The surface this antibody covers is a patch of loops and strand residues on a (2Fe-2S)-binding protein from Pseudomonadota. It offers histidines, lysines, nonpolar side chains and exposed backbone.

Here is the target: MTKRTIVLMALAEVPVDRGRQCKVEGLDLALFRIGDAAYAIADSCPHQGASLANGKLQGALVSCPAHGLKFDVRTGCSSVSAELRTGNYPVRVIDGQIVLDIEEPQPQGVKEC

And here is the starting antibody Fv: VH: EVQLVQSGAEVKKPGSSVKVSCKASGGTFSDSYVSWVRQAPGQGLEWMGGINVDFGTTNYAQKFQGRVTITADESTSTAYMELSSLRSEDTAVYYCAREDFDIDSPSVSWGQGTLVTVSS VL: NFMLTQPHSVSESPGKTVTISCTRSSGSGKLILFYWYQQRPGSAPTTVIYRNSQRPSGVPDRFSGSIDSSSNSASLTISGLKTEDEADYYCQSLPLSSPEYVFGGGTKLTVL

The predicted pose of the binder on its target:
Amino acid sequence: MTKRTIVLMALAEVPVDRGRQCKVEGLDLALFRIGDAAYAIADSCPHQGASLANGKLQGALVSCPAHGLKFDVRTGCSSVSAELRTGNYPVRVIDGQIVLDIEEPQPQGVKEC
Amino acid sequence: EVQLVQSGAEVKKPGSSVKVSCKASGGTFSDSYVSWVRQAPGQGLEWMGGINVDFGTTNYAQKFQGRVTITADESTSTAYMELSSLRSEDTAVYYCAREDFDIDSPSVSWGQGTLVTVSS
Amino acid sequence: NFMLTQPHSVSESPGKTVTISCTRSSGSGKLILFYWYQQRPGSAPTTVIYRNSQRPSGVPDRFSGSIDSSSNSASLTISGLKTEDEADYYCQSLPLSSPEYVFGGGTKLTVL
């Protein structure tokens, strides 16, 4: 079991009205900021692969830039369909930096919505 | 309230092109997906394609690929659909339909329709 | 090539309930969004159900939408039928496997 912490970027680098793409350890992540908290989901929209980091964030919901499909950035779950999920990667904010803890990176967005 | 006003009816000859406009008011035009949908006389609705306004990305139904071009102009809040190589089978009412991504007023708004008649 | 099947026509008496189905009849994969539109003769469509089950502002509570992902189908239910509900109804859907929307063939609702 590999246990390590990876610094992704400063929280201040993440826009308040959209996300920021982050590629790390073979993962393609979309990072989001809500207040002082950060969230990470897989960047590729499960419908047709558009970048969720480029979508508009309103509250906890990001809209996919292709067809406006909405995902909760805290869970990766769609607000309208159980068939739509994206990977969820728990992150923390430490000293203004978004960090990812890796035991073995895996999406948590496959959990039941 | 979101409203869509389309350009007026057109009579076209086979082989020509038509460009229909769809001017939006209300909501935030950049936060929307605009579809073009047609309805031949006595027939059902048929999706032709659409555009995400903010990103300019388009999707076209395979049937129309190569003949249809959809664009949007954010500065005038207007979407356009151009259909080329017209045939008599293209005689239809053409609608724009706008899905507004604004969470406060989710819906699909429809334009009034534009009749395009293709005859020799 | 996705196709959606709706009944050609349905009829029911005022005050009763009708359900209009919209079922994938061809194509593979799942359908992820459903919309329902009402169209009266000579008029543009209007939206009665948005993204599976949401009612746009101004649409009465007696309109409801549901989705059954196991069978790749959606239903529009209209309770307390009124004569003003007489119209054509179209479903529209977005497949998981395609960026292309698809319409059903439409259902003529008669309120007798």
């Amino acid at each position: 079991m590999t246990k390590r912490t990876i610094v992704l970027m400063a929280l201040a680098e993440v826009p308040v009205d959209r996300g920021r793409q982050c590629k790390v350890e073979g993962l393609d992540l979309a990072l989001f900021r809500i207040g002082d908290a950060a969230y990470a989901i897989a960047d590729s929209c499960p419908h047709q692969g558009a970048s969720l980091a480029n979508g508009k964030l309103q509250g906890a919901l990001v809209s996919c830039p292709a067809h406006g499909l909405k995902f909760d950035v805290r869970t990766g779950c769609s607000s309208v369909s159980a068939e739509l999920r994206t990977g969820n990667y728990p992150v923390r904010v430490i000293d203004g930096q978004i960090v990812l803890d890796i035991e073995e990176p895996q999406p948590q967005g496959v959990k039941e919505c | 309230e979101v409203q869509l006003v389309q350009s007026g009816a057109e009579v076209k000859k086979p082989g020509s092109s038509v460009k229909v406009s769809c001017k939006a008011s209300g909501g935030t035009f950049s936060d929307s997906y605009v579809s073009w949908v047609r309805q031949a006389p006595g027939q059902g609705l048929e999706w032709m394609g659409g555009i995400n306004v903010d990103f300019g990305t388009t999707n076209y139904a395979q049937k129309f690929q190569g003949r249809v071009t959809i664009t949007a102009d954010e500065s005038t809040s207007t979407a356009y659909m151009e259909l080329s190589s017209l045939r008599s089978e293209d005689t239809a009412v053409y609608y724009c339909a706008r899905e507004d991504f604004d969470i406060d007023s989710p819906s699909v708004s429809w334009g009034q329709g534009t009749l395009v008649t293709v005859s020799s | 090539n996705f196709m959606l099947t709706q009944p050609h026509s349905v009829s029911e008496s005022p005050g009763k309930t009708v359900t209009i189905s919209c079922t994938r009849s061809s194509g593979s994969g799942k359908l992820i969004l459903f919309y329902w539109y009402q169209q009266r003769p000579g008029s543009a469509p209007t939206t009665v159900i948005y993204r599976n089950s949401q009612r746009p502002s101004g649409v009465p509570d007696r309109f409801s939408g549901s989705i059954d992902s196991s069978s790749n189908s959606a239903s529009l239910t209209i309770s307390g039928l009124k004569t003003e509900d007489e119209a054509d109804y179209y479903c529209q859907s977005l497949p998981l496997s395609s960026p292309e929307y698809v319409f059903g063939g439409g259902t003529k609702l008669t309120v007798l």

Each chain is numbered sequentially; antibody residues are marked heavy or light, and all others are the target's. At the outset, heavy Y33 and light CDR3 gather around H67, and that loop also meets H47 and Q48. Heavy CDR2 covers P65, heavy CDR3 reaches G68 and K70, and light CDR1 lies against L69, V80 and L84. All the structures and binding effects we discuss come from computation rather than experiment.

## Mutant 1

Heavy F101L/S105V is a better predicted binder than the start. The leucine gives up the phenylalanine's contact with H67 but keeps G68 and the backbone hydrogen bond to K70. Neither serine nor valine at heavy 105 touches the target steadily here. Meanwhile, heavy CDR2 gains contacts with G55, P65 and A66, so the pair may let that loop settle closer. We carry both substitutions forward.

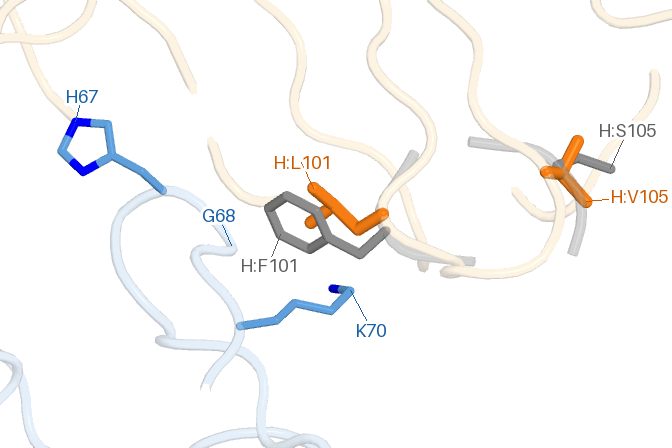
Heavy F101L/S105V is shown with old side chains in gray, new ones in orange, and target H67, G68 and K70 in blue. Only one of the repeated predictions is pictured each time, with dashes for its possible hydrogen bonds; the text goes by what most predictions agree on, which may be fewer bonds.

## Mutant 2

Heavy N52G/light Y101A makes a far poorer predicted binder than the best design so far. Heavy N52 normally rests on P65 and hydrogen-bonds to its backbone, while light Y101 leans against H67. Glycine and alanine remove the amide and ring responsible, a plausible cost, although the mutant has no reliable pose to inspect.

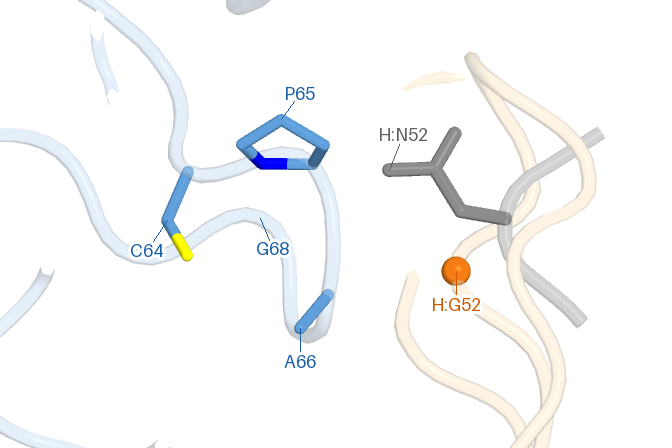
Heavy N52G appears with target C64, P65, A66 and G68.

## Mutant 3

With heavy L101G/light N52S, predicted binding is about unchanged. The glycine loses G68 but retains the hydrogen bond to K70, which needs only its backbone. The serine drops the asparagine's bond to the V80 backbone. New contacts, from light I32 to S81 and light R51 to V80, may compensate. We stay with mutant 1.

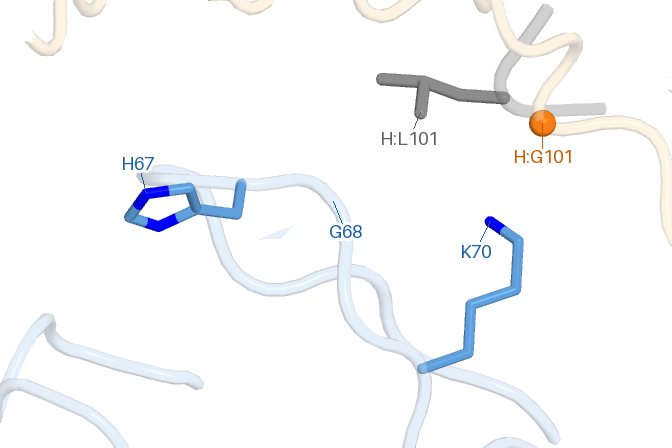
Here is heavy L101G with target H67, G68 and K70.

## Mutant 4

Next, heavy Y33W/light L96D is a much poorer predicted binder. The tryptophan still meets H67, and the aspartate keeps the backbone bond to Q48, but the leucine's contact with H47 disappears. Heavy N52 also stops resting on P65, and light N52 loses its bond to V80. A larger ring may displace its neighbours, or a charge may suit the H47 surface badly; we cannot separate these effects.

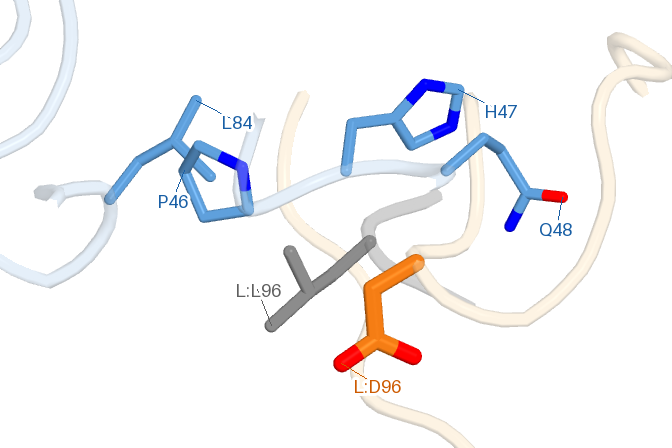
Light L96D is drawn with target P46, H47, Q48 and L84.

## Mutant 5

Heavy D54I/L101E gives a poorer predicted binder. Heavy 54 has no steady target contact before or after. The glutamate lies against K70 without forming a salt bridge, and the leucine's G68 contact and backbone bond to K70 are gone. Heavy I103 also loses its packing against L61 and K70. Putting opposite charges close together does not guarantee that they pair.

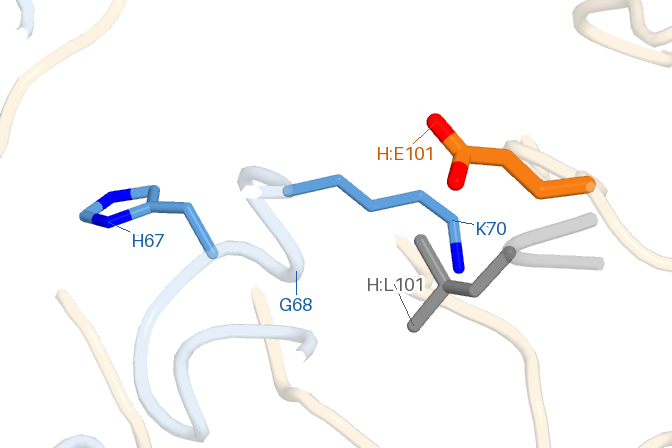
This view shows heavy L101E with target H67, G68 and K70.

## Mutant 6

Combining heavy D54W/light L33W yields a poorer predicted binder. Heavy 54 again makes no lasting contact. At light 33, leucine spans L69 and V80, whereas tryptophan holds only L69. Light I32 trades L84 for L69, and light N52 loses its bond to V80, suggesting that the bulky indole rearranges this corner.

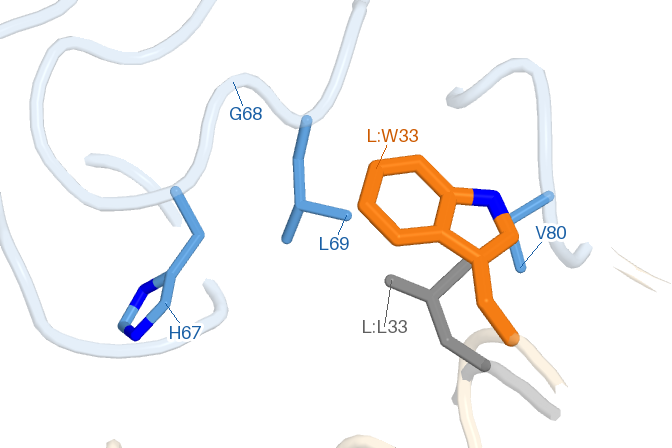
Light L33W appears with target H67, G68, L69 and V80.

## Mutant 7

Light I32L/R51N is a better predicted binder. The leucine keeps the isoleucine's contacts with H47 and L84 and adds a backbone hydrogen bond to S81. The asparagine sits against V80, where the long arginine only grazes H67, G68, L69 and V80. A closer local fit may outweigh what is lost between light L33 and L69, and between light L96 and H47. Both substitutions join the best design so far.

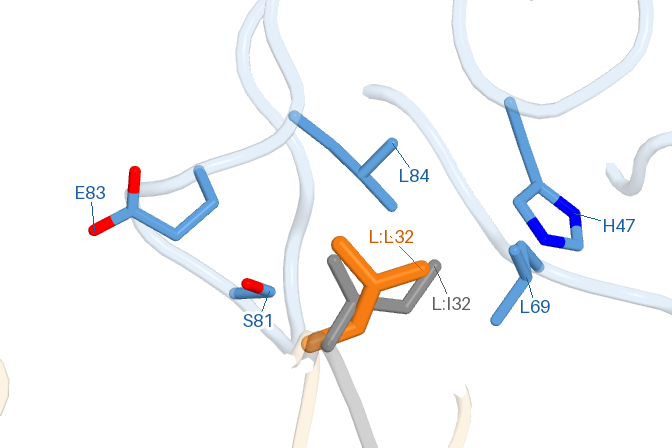
Here is light I32L with target H47, L69, S81, E83 and L84.

## Mutant 8

Against this new background, heavy D102E/light N52D is a poorer predicted binder. Heavy 102 exchanges a hydrogen bond to Q58 for a backbone bond to K70, while light 52 only brushes V80 in either form. The cost could be the lost Q58 bond or a new charge near nonpolar V80.

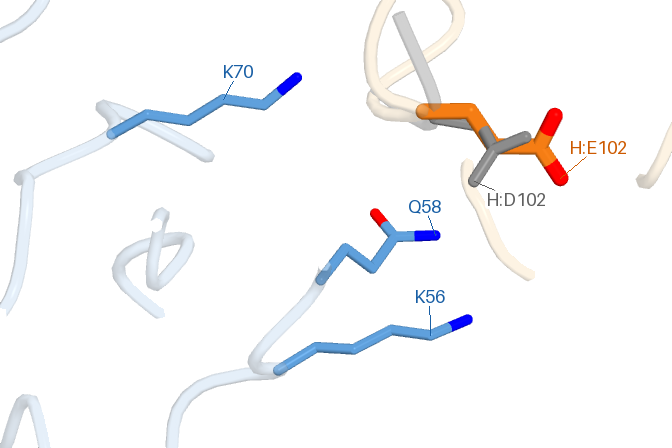
Heavy D102E is drawn with target K56, Q58 and K70.

## Mutant 9

Heavy Y33F/light L94K comes out as a far poorer predicted binder. Beforehand, both residues contact H67, and light L94 also meets H47; afterward, no dependable pose emerges. Placing a lysine's charge against these histidines is a likely penalty, though losing the tyrosine hydroxyl may matter too.

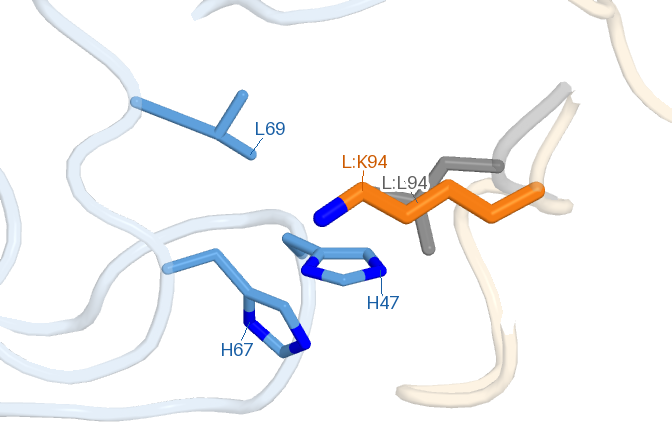
Light L94K, laid onto the earlier design's pose, appears with target H47, H67 and L69.

## Mutant 10

From heavy N52M/light P99H we get a poorer predicted binder. The methionine spreads across P65, A66, H67 and G68 but cannot supply the asparagine's hydrogen bond to the P65 backbone. The histidine preserves the proline's contacts with Q48 and H67 and adds packing against H67. Broader contact may fail to repay the loss of a hydrogen bond or of proline's rigidity.

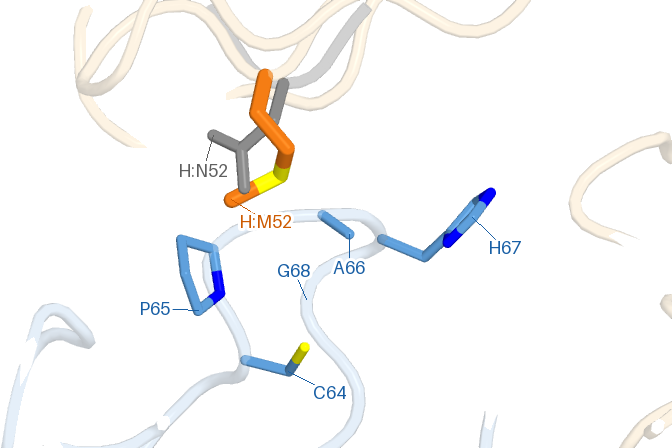
This view shows heavy N52M with target C64, P65, A66, H67 and G68.

## Mutant 11

Heavy Y33D/D102Q is a much poorer predicted binder. Where the tyrosine presses against H67, the short aspartate only skims H67 and G68. The glutamine reduces the hydrogen bond with Q58 to a glancing contact. Losing the aromatic surface beside H67 is a reasonable explanation, but both positions loosen together.

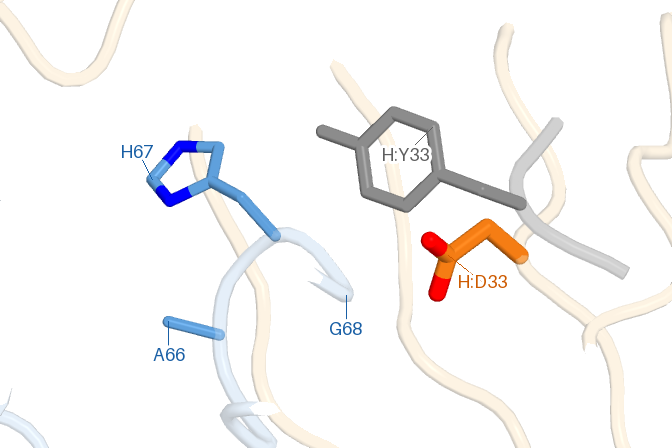
Heavy Y33D appears with target A66, H67 and G68.

## Mutant 12

Light L96T/P99Q produces a far poorer predicted binder. Yet the backbone bonds to Q48 and H67 survive, and the glutamine lies against H67 as well as Q48. The contacts do not explain this result. Perhaps the original residues help hold light CDR3 in the shape those bonds require.

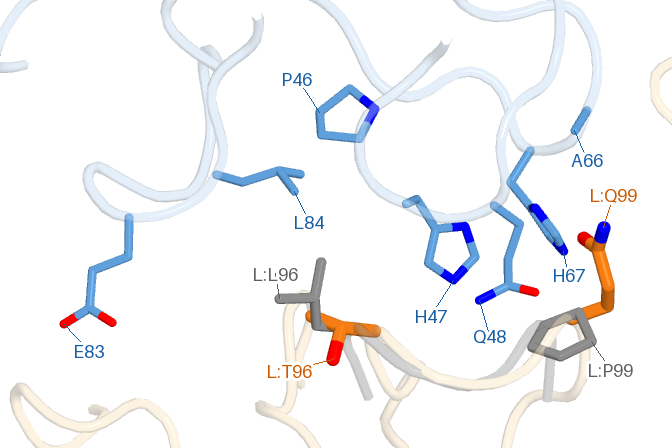
Light L96T/P99Q is drawn with target residues including H47, Q48, H67 and L84.

## Mutant 13

Heavy I103L/light N51R, which restores the starting arginine, is a poorer predicted binder. Heavy 103 now rests against K70 instead of making a backbone hydrogen bond to it, and the arginine has only a faint version of the asparagine's contact with V80. Either change could account for the decline.

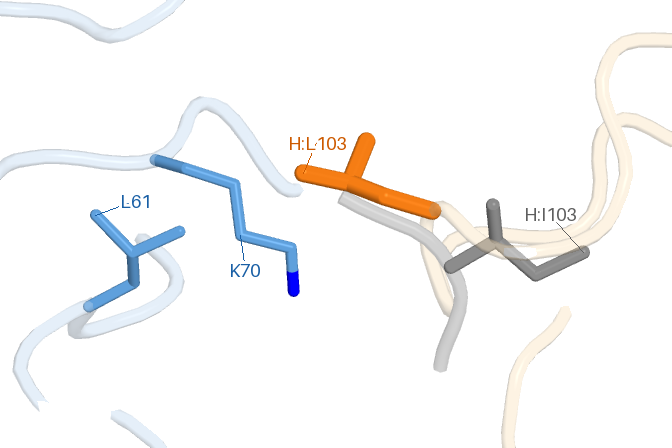
Here is heavy I103L with target L61 and K70.

## Mutant 14

With heavy D104E/light L94N, we have a much poorer predicted binder. The glutamate loses the aspartate's contact with L61. The asparagine hydrogen-bonds to H47, replacing the leucine's packing against H47 and H67. The pose shifts: heavy D31 switches its salt bridge from K56 to K70, and light P95 loses its backbone bond to H47. Together with mutant 9, this suggests that light 94 should stay nonpolar, although neither mutant changes it alone.

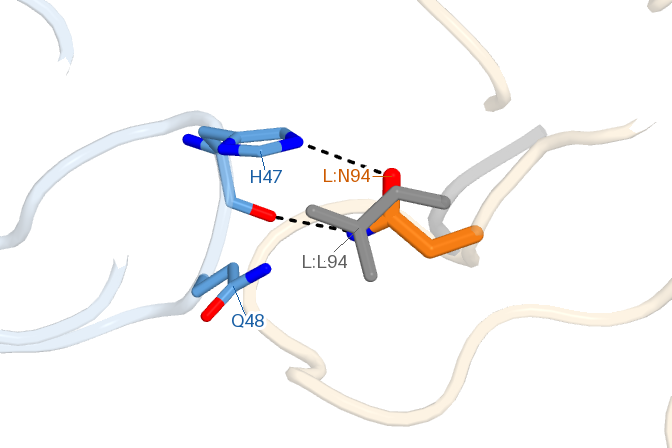
Light L94N is shown with target H47 and Q48, with the old binder laid onto the new pose.

## Mutant 15

Light N52P/Y101I makes a poorer predicted binder. The original residues only graze V80 and H67, respectively, and their replacements make no steady contact. Such small losses explain little, so the cause may lie in how these residues support the antibody's own loops.

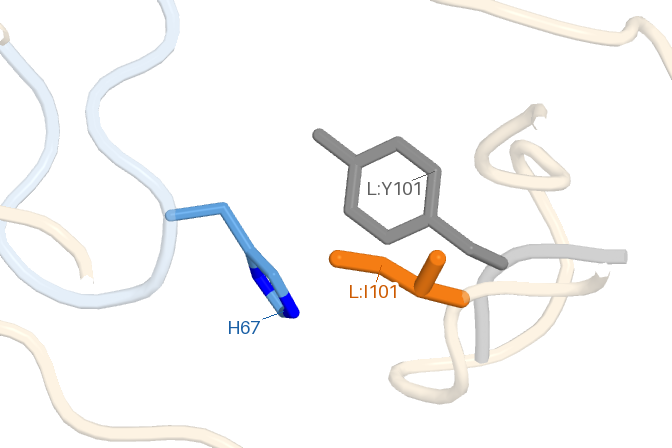
Light Y101I appears with target H67.

## Mutant 16

Heavy D102E/light L33F is a better predicted binder. The glutamate gives up the hydrogen bond to Q58 and only brushes Q58 and K70. The phenylalanine keeps V80 and also reaches L69, which the leucine misses in this background. Since heavy D102E also appears in the poorer mutant 8, the ring is the likelier contributor, though it is never tested alone. We keep both substitutions.

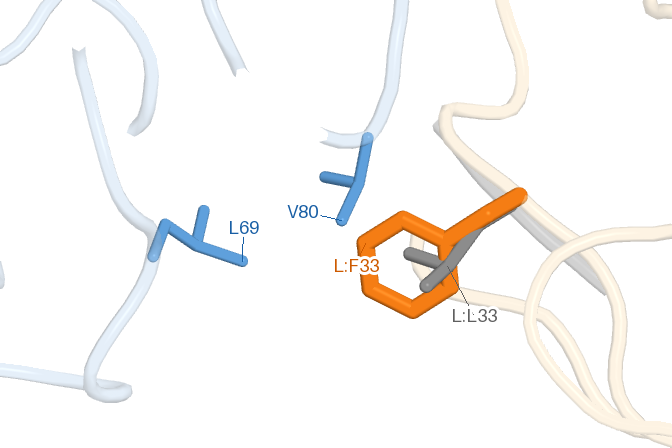
Light L33F is drawn with target L69 and V80.

## What the target wants

Mutant 16 is the best design overall and a far better predicted binder than the start. It carries heavy F101L/D102E/S105V and light I32L/L33F/R51N, and its interface is modelled with confidence.

Its sequence is: VH: EVQLVQSGAEVKKPGSSVKVSCKASGGTFSDSYVSWVRQAPGQGLEWMGGINVDFGTTNYAQKFQGRVTITADESTSTAYMELSSLRSEDTAVYYCAREDLEIDVPSVSWGQGTLVTVSS VL: NFMLTQPHSVSESPGKTVTISCTRSSGSGKLLFFYWYQQRPGSAPTTVIYNNSQRPSGVPDRFSGSIDSSSNSASLTISGLKTEDEADYYCQSLPLSSPEYVFGGGTKLTVL

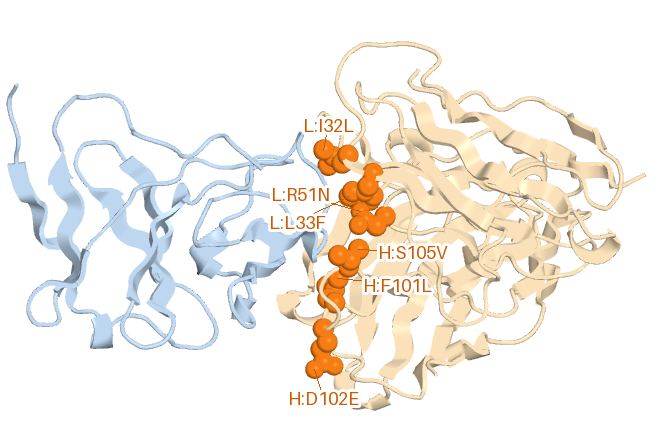
The final complex shows the target in pale blue and the binder in pale orange, with side chains that differ from the start as orange spheres.

Because the substitutions come in pairs, lessons about single positions remain inferences. The predictions favor enclosing H47 and H67, with tyrosine at heavy 33, leucine at light 94, and backbone hydrogen bonds from a light CDR3 that retains its L96 and P99. They favor a small amide at heavy 52 to bond with the P65 backbone, and a heavy CDR3 whose backbone meets K70 at positions 101 and 103. Heavy D31 pairs with K56 in both the starting and final designs.

Over L69, V80 and L84, the predictions favor well-fitted nonpolar side chains, leucine at light 32 and phenylalanine at light 33, with a compact asparagine at light 51. They argue against charged or polar replacements for the residues lining the histidines, against tryptophan at heavy 33 or light 33, and against trading hydrogen bonds that involve backbone for broader contact.